Antibody Fv substitutions against a DUF86 domain-containing protein

The target was a DUF86 domain-containing protein from Hyphomicrobiales.

Target sequence: MMPREFRHAIDDMLAAIQGAERAVSGKTIDDYRADWILKHAIERAVEIISEASRALPADVTATQPQINWRAVRAIGNVLRHEYHSLSDPILWNVVIDEFPRLKTALQAIMEQFPER

Starting Fv, numbered sequentially along each chain (H: heavy, L: light; target residues have no prefix): VH: QVQLQQSGPRLVRPSQTLSLTCAISGDSISTFGQAYSWIRQSPSRGLEWLGRTIYIYRFINDYAVSVKSRITVNPDTSRNQFTLQLNSVTPEDTALYYCARDSDDKTSDYLEYWGQGTLVTVSS VL: QSALTQPASVSGSPGQSITISCTGTSSDVGNYIAVTWYQQHPDKAPKVLLYYDNKRHSGVSSRFSGSKSGNTASLTISGLQAEDQADYHCSSEDYDDGIVFGGGTKLTVL

Folding the sequences together gives this model.
């Protein structure tokens, strides 16, 4: 039986993903580039997701092999340690392209490992 | 099929820069999400991970706290290799140096492929 | 100084079982931190034996098994053989320090 403590980490990741998706809804990359608050919110969302992902058990992440979990764990270290390490186009594409895929994987994990 | 081939000098004087190269075959340094590391081994410290480079839309470096102020890891896509530079070395940096690549398994960070090692002596 | 504690040496006779411990903190070895075990023969690079605490790497004998309880991971070698004489290293990934290794354990087969 797998520990259920990781569910809090998944909740944090899902909240950050959904918040970021709402924040960029209906916007373009040009809107993103011009919005200092939005850029910082997205950077923080990526950091939260990356940090929380390190609390996920290896057995749990292995059920979703389509996600590059090494990349998820690593991207937050860069943002935390190296100022301006990722460009606006890269972070924008992470939100638009990768967050939906990660959200689906996290939801599948929550269904596979219910509280009871 | 993945092979890591090390090269570099075996003797370095104190206060100089230690520089080693790891050439990669059977994989690309720029494979998305693939990490390449430098590790060293000494009788007094055992195995020590020094740092890594990983390609996630660009090269991202992560360094051990103990050497962070002195280390640089440089990927080179044109030559499909990566280098270690360790500045201001002392005799305590004498060790057997390895390069390594993480496993193919995207969910794991274990070091699957290793170079043969290069013994570097730091002495006057 | 190593963040992961291993015994410096262990010994056993052929056919016996031995266990090597690797103790850290909840951030090094705890329930969510995958532990990797490496075998290293003299003059050779380490070779992965187990990952995710207890999964055998391809080609590794079923005589090697792993477990974890609290902040201690364990490698067990059953049916000890002469070629098992080697150094054994545990590793994990620490949140702030990256990959960390234990001090290593020298296994002698008597």
């Amino acid at each position: 039986m797998m520990p259920r403590e990781f569910r809090h980490a998944i909740d944090d990741m899902l909240a950050a993903i959904q918040g970021a998706e709402r924040a960029v809804s209906g916007k373009t990359i040009d809107d993103y580039r011009a919005d200092w608050i939005l850029k910082h919110a997205i950077e923080r969302a990526v950091e939260i997701i990356s940090e929380a992902s390190r609390a996920l058990p290896a057995d749990v992440t292995a059920t979703q092999p389509q996600i590059n979990w090494r990349a998820v764990r690593a991207i937050g270290n860069v943002l935390r340690h190296e100022y301006h390490s990722l460009s606006d186009p890269i972070l924008w594409n992470v939100v638009i392209d990768e967050f939906p895929r990660l959200k689906t994987a996290l939801q599948a994990i929550m269904e596979q490992f219910p509280e009871r | 099929q993945v092979q890591l081939q090390q090269s570099g000098p075996r003797l370095v004087r104190p206060s100089q820069t230690l520089s080693l190269t790891c050439a990669i075959s059977g994989d690309s340094i720029s494979t998305f999400g693939q990490a390449y590391s430098w590790i060293r081994q000494s009788p007094s410290r055992g195995l020590e991970w020094l740092g890594r480079t990983i390609y996630i839309y660009r090269f991202i470096n992560d360094y051990a706290v103990s050497v962070k102020s002195r280390i640089t890891v440089n990927p080179d896509t044109s030559r499909n290799q990566f280098t270690l530079q360790l500045n201001s070395v002392t005799p305590e940096d004498t060790a057997l140096y390895y390069c390594a690549r993480d496993s193919d398994d995207k969910t794991s960070d274990y070091l699957e492929y290793w170079g043969q090692g290069t013994l570097v002596t730091v002495s006057s | 100084q190593s963040a992961l504690t291993q015994p410096a040496s262990v010994s056993g006779s052929p056919g016996q079982s031995i266990t090597i411990s690797c103790t850290g903190t909840s951030s090094d070895v705890g329930n969510y931190i995958a532990v990797t075990w490496y075998q290293q023969h003299p003059d050779k690079a380490p070779k992965v034996l187990l990952y995710y605490d207890n999964k055998r790497h391809s080609g590794v004998s079923s005589r090697f098994s792993g477990s974890k309880s609290g902040n201690t991971a364990s490698l067990t070698i059953s049916g000890l053989q002469a070629e098992d004489q080697a150094d054994y290293h545990c590793s994990s990934e620490d949140y702030d320090d990256g990959i960390v290794f234990g001090g290593g354990t020298k296994l002698t087969v008597l």

All structures and outcomes here were computed rather than measured, with each substitution judged by how a predicted model of the interface responded.

1. H:S103→T + L:Y32→F was predicted to bind more weakly than the starting design. In CDR-H3, threonine kept the backbone hydrogen bond to R70 but lost the one from the serine side chain. In CDR-L1, phenylalanine lay against E5, F6 and P57 but lacked the hydroxyl that had bonded to E5. Either missing bond could have contributed, and the starting Fv remained the working design.

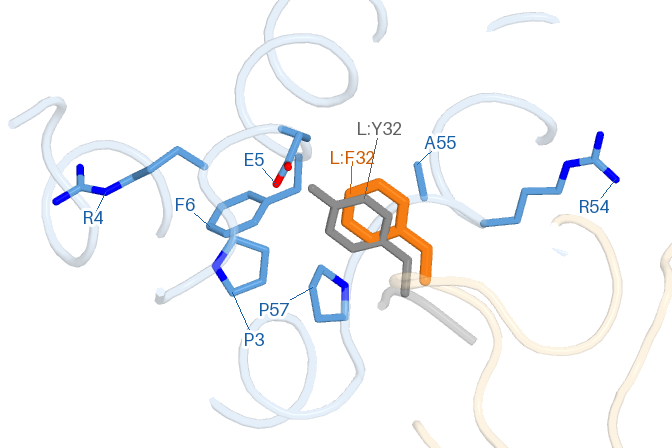
L:Y32→F near E5, F6 and P57, with the old side chain gray, the new one orange and target residues blue. Only one of the repeated predictions is pictured each time, with dashes for its possible hydrogen bonds; a bond that most other predictions lack is treated as absent in the text.

2. With H:G33→Q + H:A35→Q, predicted affinity decreased sharply. In CDR-H1, H:G33 had hydrogen-bonded to R70 through its backbone, while H:A35 only grazed that arginine. The mutant could not be placed reliably on the target, so its contacts were unknown. Two long side chains may have crowded a site previously occupied by very small residues. Neither was kept.

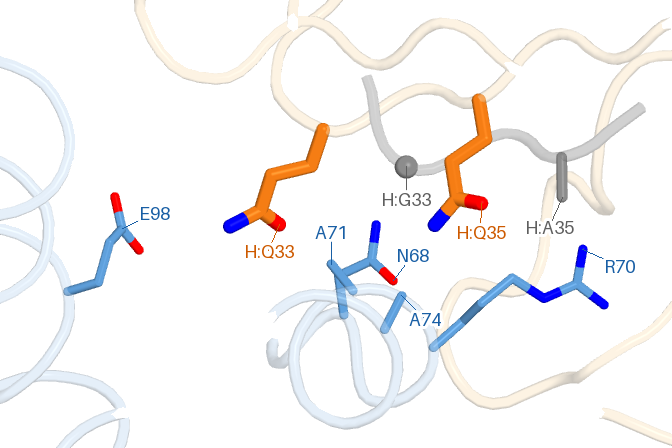
H:G33→Q + H:A35→Q, shown with N68, R70 and A71.

3. H:G33→A left predicted affinity about the same. The alanine touched A71 in place of the backbone bond to R70. Elsewhere, packing between H:D102 and R70 and between L:Y95 and E51 was lost. A methyl group seemed tolerable here, perhaps because the new contact offset the losses, but the working design kept glycine.

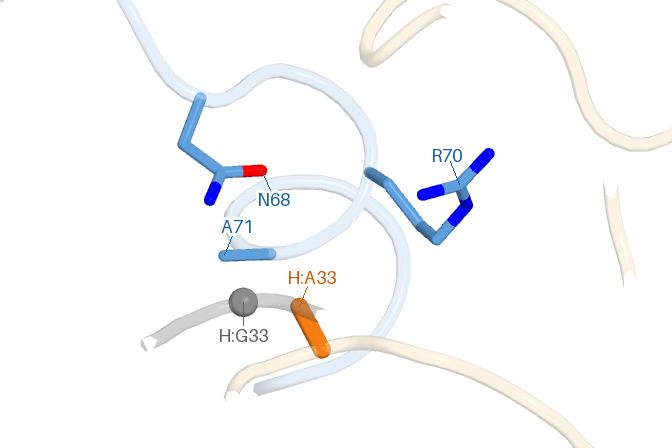
H:G33→A beside N68, R70 and A71.

4. Predicted affinity decreased with H:R52→I + H:K106→D. In CDR-H2, H:R52 had only brushed N77, and isoleucine made no consistent contact. In CDR-H3, aspartate preserved the packing against N68 and the backbone-to-backbone bond with R70, adding packing against R70 and a backbone bond to R73. These contacts did not explain the decline, and both substitutions were dropped.

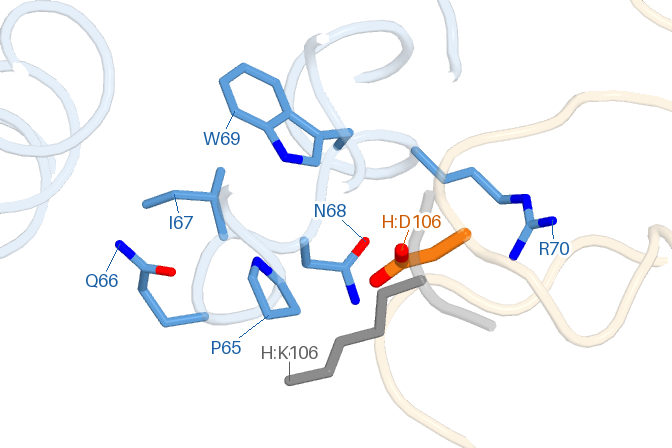
H:K106→D with N68, W69 and R70.

5. L:Y32→D + L:Y95→D made little difference to predicted binding. L:Y32 had bonded to E5 and rested on P57, whereas aspartate just reached A55. In CDR-L3, L:Y95 had bonded to E51 and packed against E51 and R54, and its replacement had no stable partner. Losing so much at so little cost suggested that these tyrosines were peripheral, although both stayed in the working design.

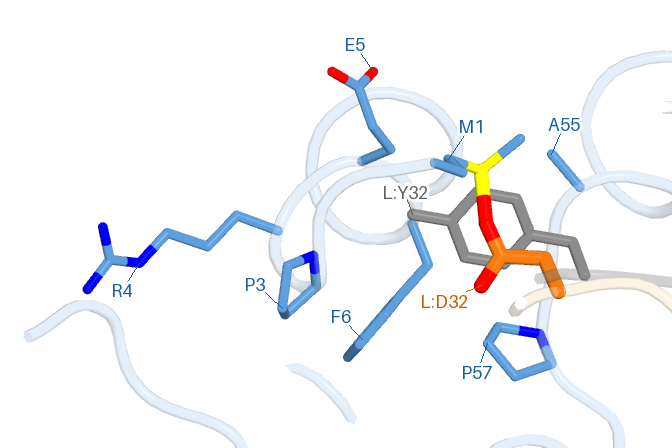
L:Y32→D near E5, A55 and P57.

6. The H:K106→Q mutant was predicted to bind about as tightly as the working design. Glutamine retained the N68 packing and the backbone bond with R70, and added a hydrogen bond to N68. The positive charge therefore seemed dispensable. An extra polar contact often gains little because it replaces bonds to water, which may have applied here. Lysine stayed.

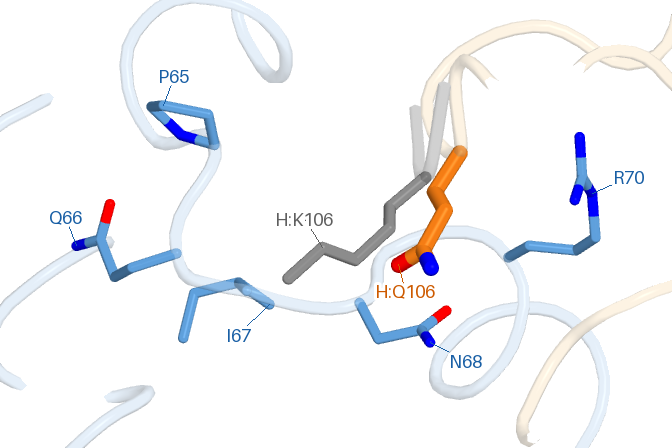
H:K106→Q alongside N68 and R70.

7. H:S103→D + H:D109→Q was predicted to bind far more weakly and was discarded. H:S103 had hydrogen-bonded to R70 through both backbone and side chain, and H:D109, also in CDR-H3, had formed salt bridges with R70 and R73. No dependable complex emerged for the mutant. Neutralizing the partner of these arginines was a plausible cause, with a new aspartate nearby unable to compensate, but neither substitution was tested alone.

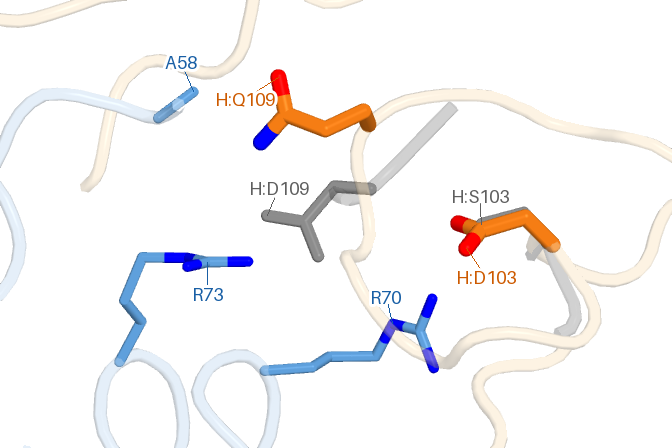
H:D109→Q + H:S103→D, overlaid on the earlier design's pose near A58, R70 and R73.

8. With H:I56→V, predicted affinity increased. This CDR-H2 isoleucine had packed against A71, whereas valine reached both A71 and I75. Its neighbor H:Y57 also gained contact with I75, although H:S103 lost its side-chain bond to R70. Removing one carbon probably let the loop settle more closely against the hydrophobic face of the helix. This mutant became the working design.

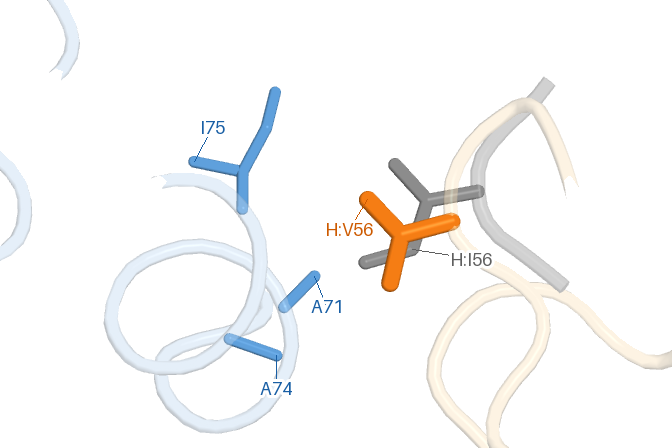
H:I56→V facing A71, A74 and I75.

9. H:R58→V + H:S103→Q lowered predicted affinity relative to the new working design. Valine preserved the CDR-H2 packing against V78 and L86 but could not replace the arginine's hydrogen bond to the S85 backbone. Glutamine kept the backbone bond to R70, while H:Q34 lost its own bond to that residue. The missing polar contacts may have accounted for the decline, and the pair was not kept.

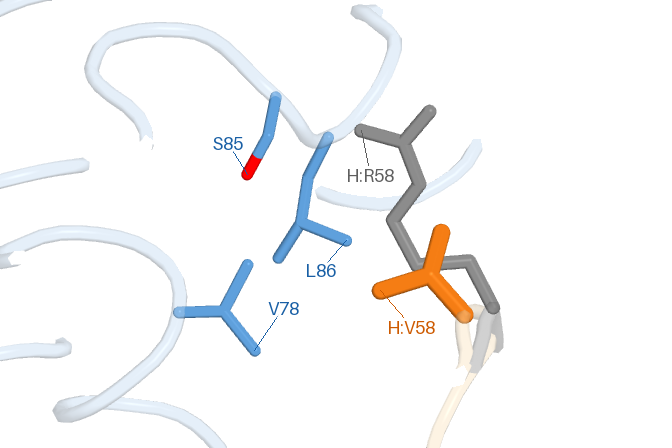
H:R58→V next to V78, S85 and L86.

10. The H:K106→G mutant was predicted to bind more weakly. Glycine maintained the backbone bond with R70 but gave up the packing against N68, and the bond between H:Q34 and R70 disappeared too. In this background, the lost contacts or the added loop flexibility apparently went uncompensated. The working design was unchanged.

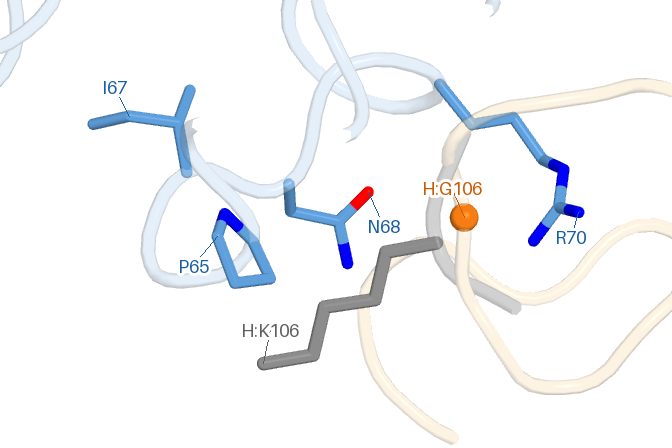
H:K106→G near P65, I67, N68 and R70.

11. Predicted affinity fell with H:A35→V. Both residues made only marginal contact with R70, but in the mutant H:I54 and H:D102 no longer packed against it. The branched side chain may have disturbed the residues surrounding this arginine, an example of how a position with little direct contact can still matter. Alanine was retained.

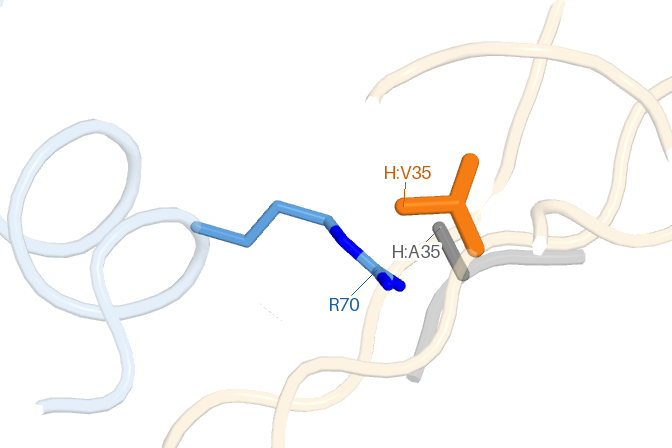
H:A35→V beside R70.

12. H:F32→V + H:G33→V brought a large decrease in predicted affinity and was rejected. H:F32 had rested against A71, and the H:G33 backbone had bonded to R70. The mutant had no trustworthy binding geometry. Together with mutants 2 and 3, this suggested room for little more than alanine at H:33, although both larger residues had arrived with a second substitution.

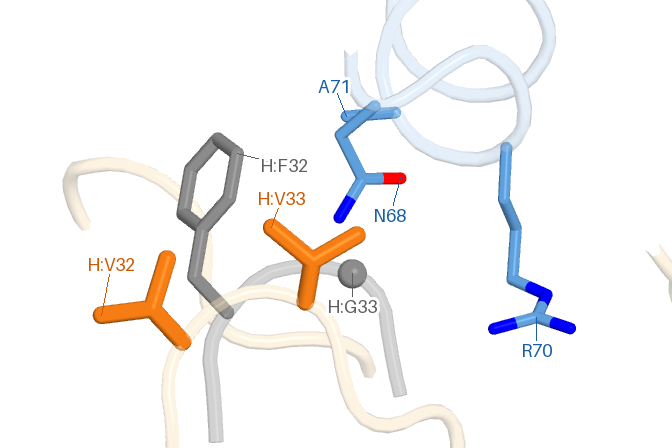
H:F32→V + H:G33→V with N68, R70 and A71.

13. For H:Y57→R + L:Y52→W, the prediction was much weaker binding. H:Y57 had covered the hydrophobic patch of I75, I90 and V94, and L:Y52 in CDR-L2 had touched A58. The mutant's placement was too uncertain to read new contacts. Burying a charge on that patch would probably be costly, though the bulkier tryptophan could also have interfered. Both tyrosines stayed.

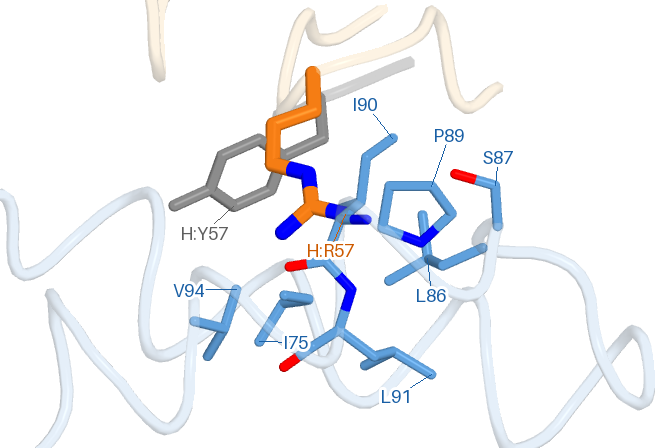
H:Y57→R, overlaid on the earlier design's pose near I75, L86, I90 and V94.

14. Predicted affinity was essentially unchanged by H:T107→Q + L:Y32→I. In CDR-H3, H:T107 had packed against T61, A62 and W69. Glutamine lost A62 but added a backbone bond to R73, and H:S103 regained its side-chain bond to R70. The light-chain isoleucine gave up the P57 contact. Gains and losses may have balanced, and neither substitution was carried forward.

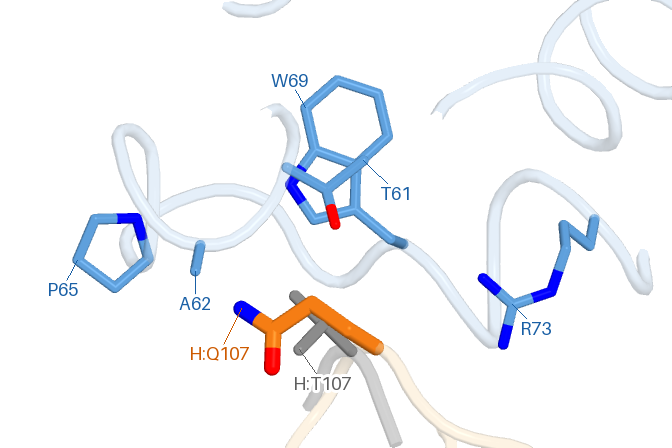
H:T107→Q among T61, A62, W69 and R73.

15. H:T107→N + L:A34→G was predicted to bind more tightly. Asparagine still packed against T61 and exchanged the A62 and W69 contacts for hydrogen bonds to T61 and the A58 backbone, while its own backbone bonded to R73. Its amide, on a shorter side chain than glutamine's, seemed well placed for these polar groups. Neither residue at L:34 in CDR-L1 made a consistent target contact, but an indirect contribution remained possible. Both substitutions entered the working design.

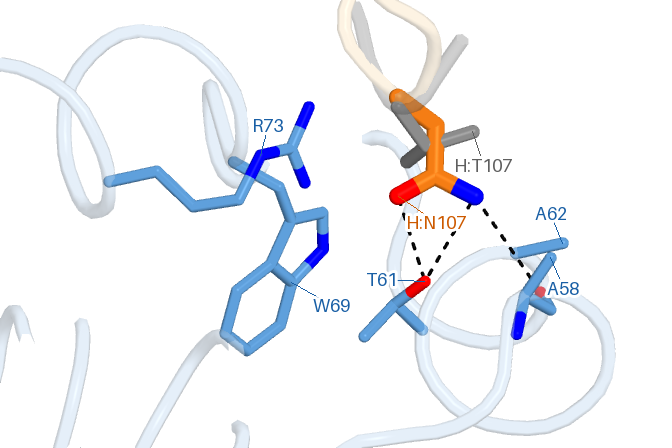
H:T107→N with A58, T61, W69 and R73.

16. With H:I60→A + H:K106→G, predicted affinity increased, and both were kept. Alanine preserved the CDR-H2 contact with V78. Glycine lost the N68 packing but now made backbone-to-backbone bonds with W69 as well as R70. H:Y57 gained packing against L86, H:R58 against V78, and H:S103 a hydrogen bond to R70. Since the same glycine had been unfavorable in mutant 10, its effect probably depended on context. The adjacent H:N107 or the smaller H:A60 may have allowed a closer fit, or the alanine may simply have outweighed a cost of glycine.

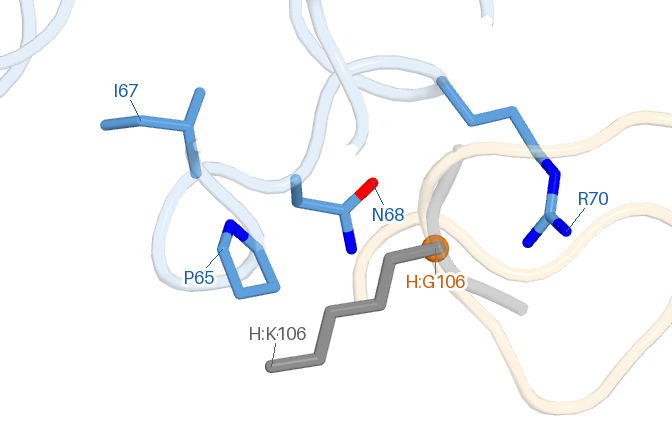
H:K106→G shown with P65, I67, N68 and R70.

Mutant 16 was the best design overall, carrying H:I56→V + H:I60→A + H:K106→G + H:T107→N + L:A34→G. It was predicted to bind far more tightly than the starting Fv, with a confidently modelled interface.

Final sequence: VH: QVQLQQSGPRLVRPSQTLSLTCAISGDSISTFGQAYSWIRQSPSRGLEWLGRTIYVYRFANDYAVSVKSRITVNPDTSRNQFTLQLNSVTPEDTALYYCARDSDDGNSDYLEYWGQGTLVTVSS VL: QSALTQPASVSGSPGQSITISCTGTSSDVGNYIGVTWYQQHPDKAPKVLLYYDNKRHSGVSSRFSGSKSGNTASLTISGLQAEDQADYHCSSEDYDDGIVFGGGTKLTVL

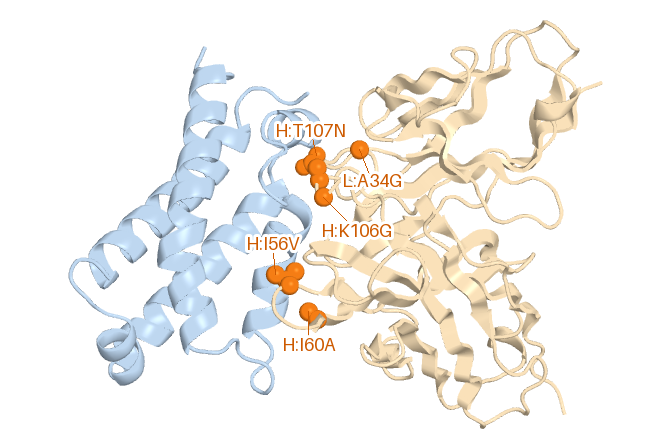
The final complex, with the target pale blue, the binder pale orange and side chains that differ from the start as orange spheres.

For this target, the predictions favored a heavy chain that surrounded R70. Acidic H:D102 and H:D109 supplied salt bridges, with the latter also reaching R73, supported by the H:S103 hydroxyl and backbone bonds from CDR-H1 and CDR-H3. They also favored hydrophobic CDR-H2 contacts: a compact valine at H:56 against A71 and I75, and a tyrosine at H:57 over I75, L86, I90 and V94, with H:R58 bonding to nearby target backbone. A short amide at H:107 facing T61 and a small residue at H:60 facing V78 were favored within paired substitutions, and glycine at H:106 only in the final background. The light-chain tyrosines at L:32 and L:95 appeared less important. The predictions argued against extra bulk at H:35 and, on the less certain evidence of double mutants, against residues larger than alanine at H:33, a charge at H:57, or loss of the acid at H:109.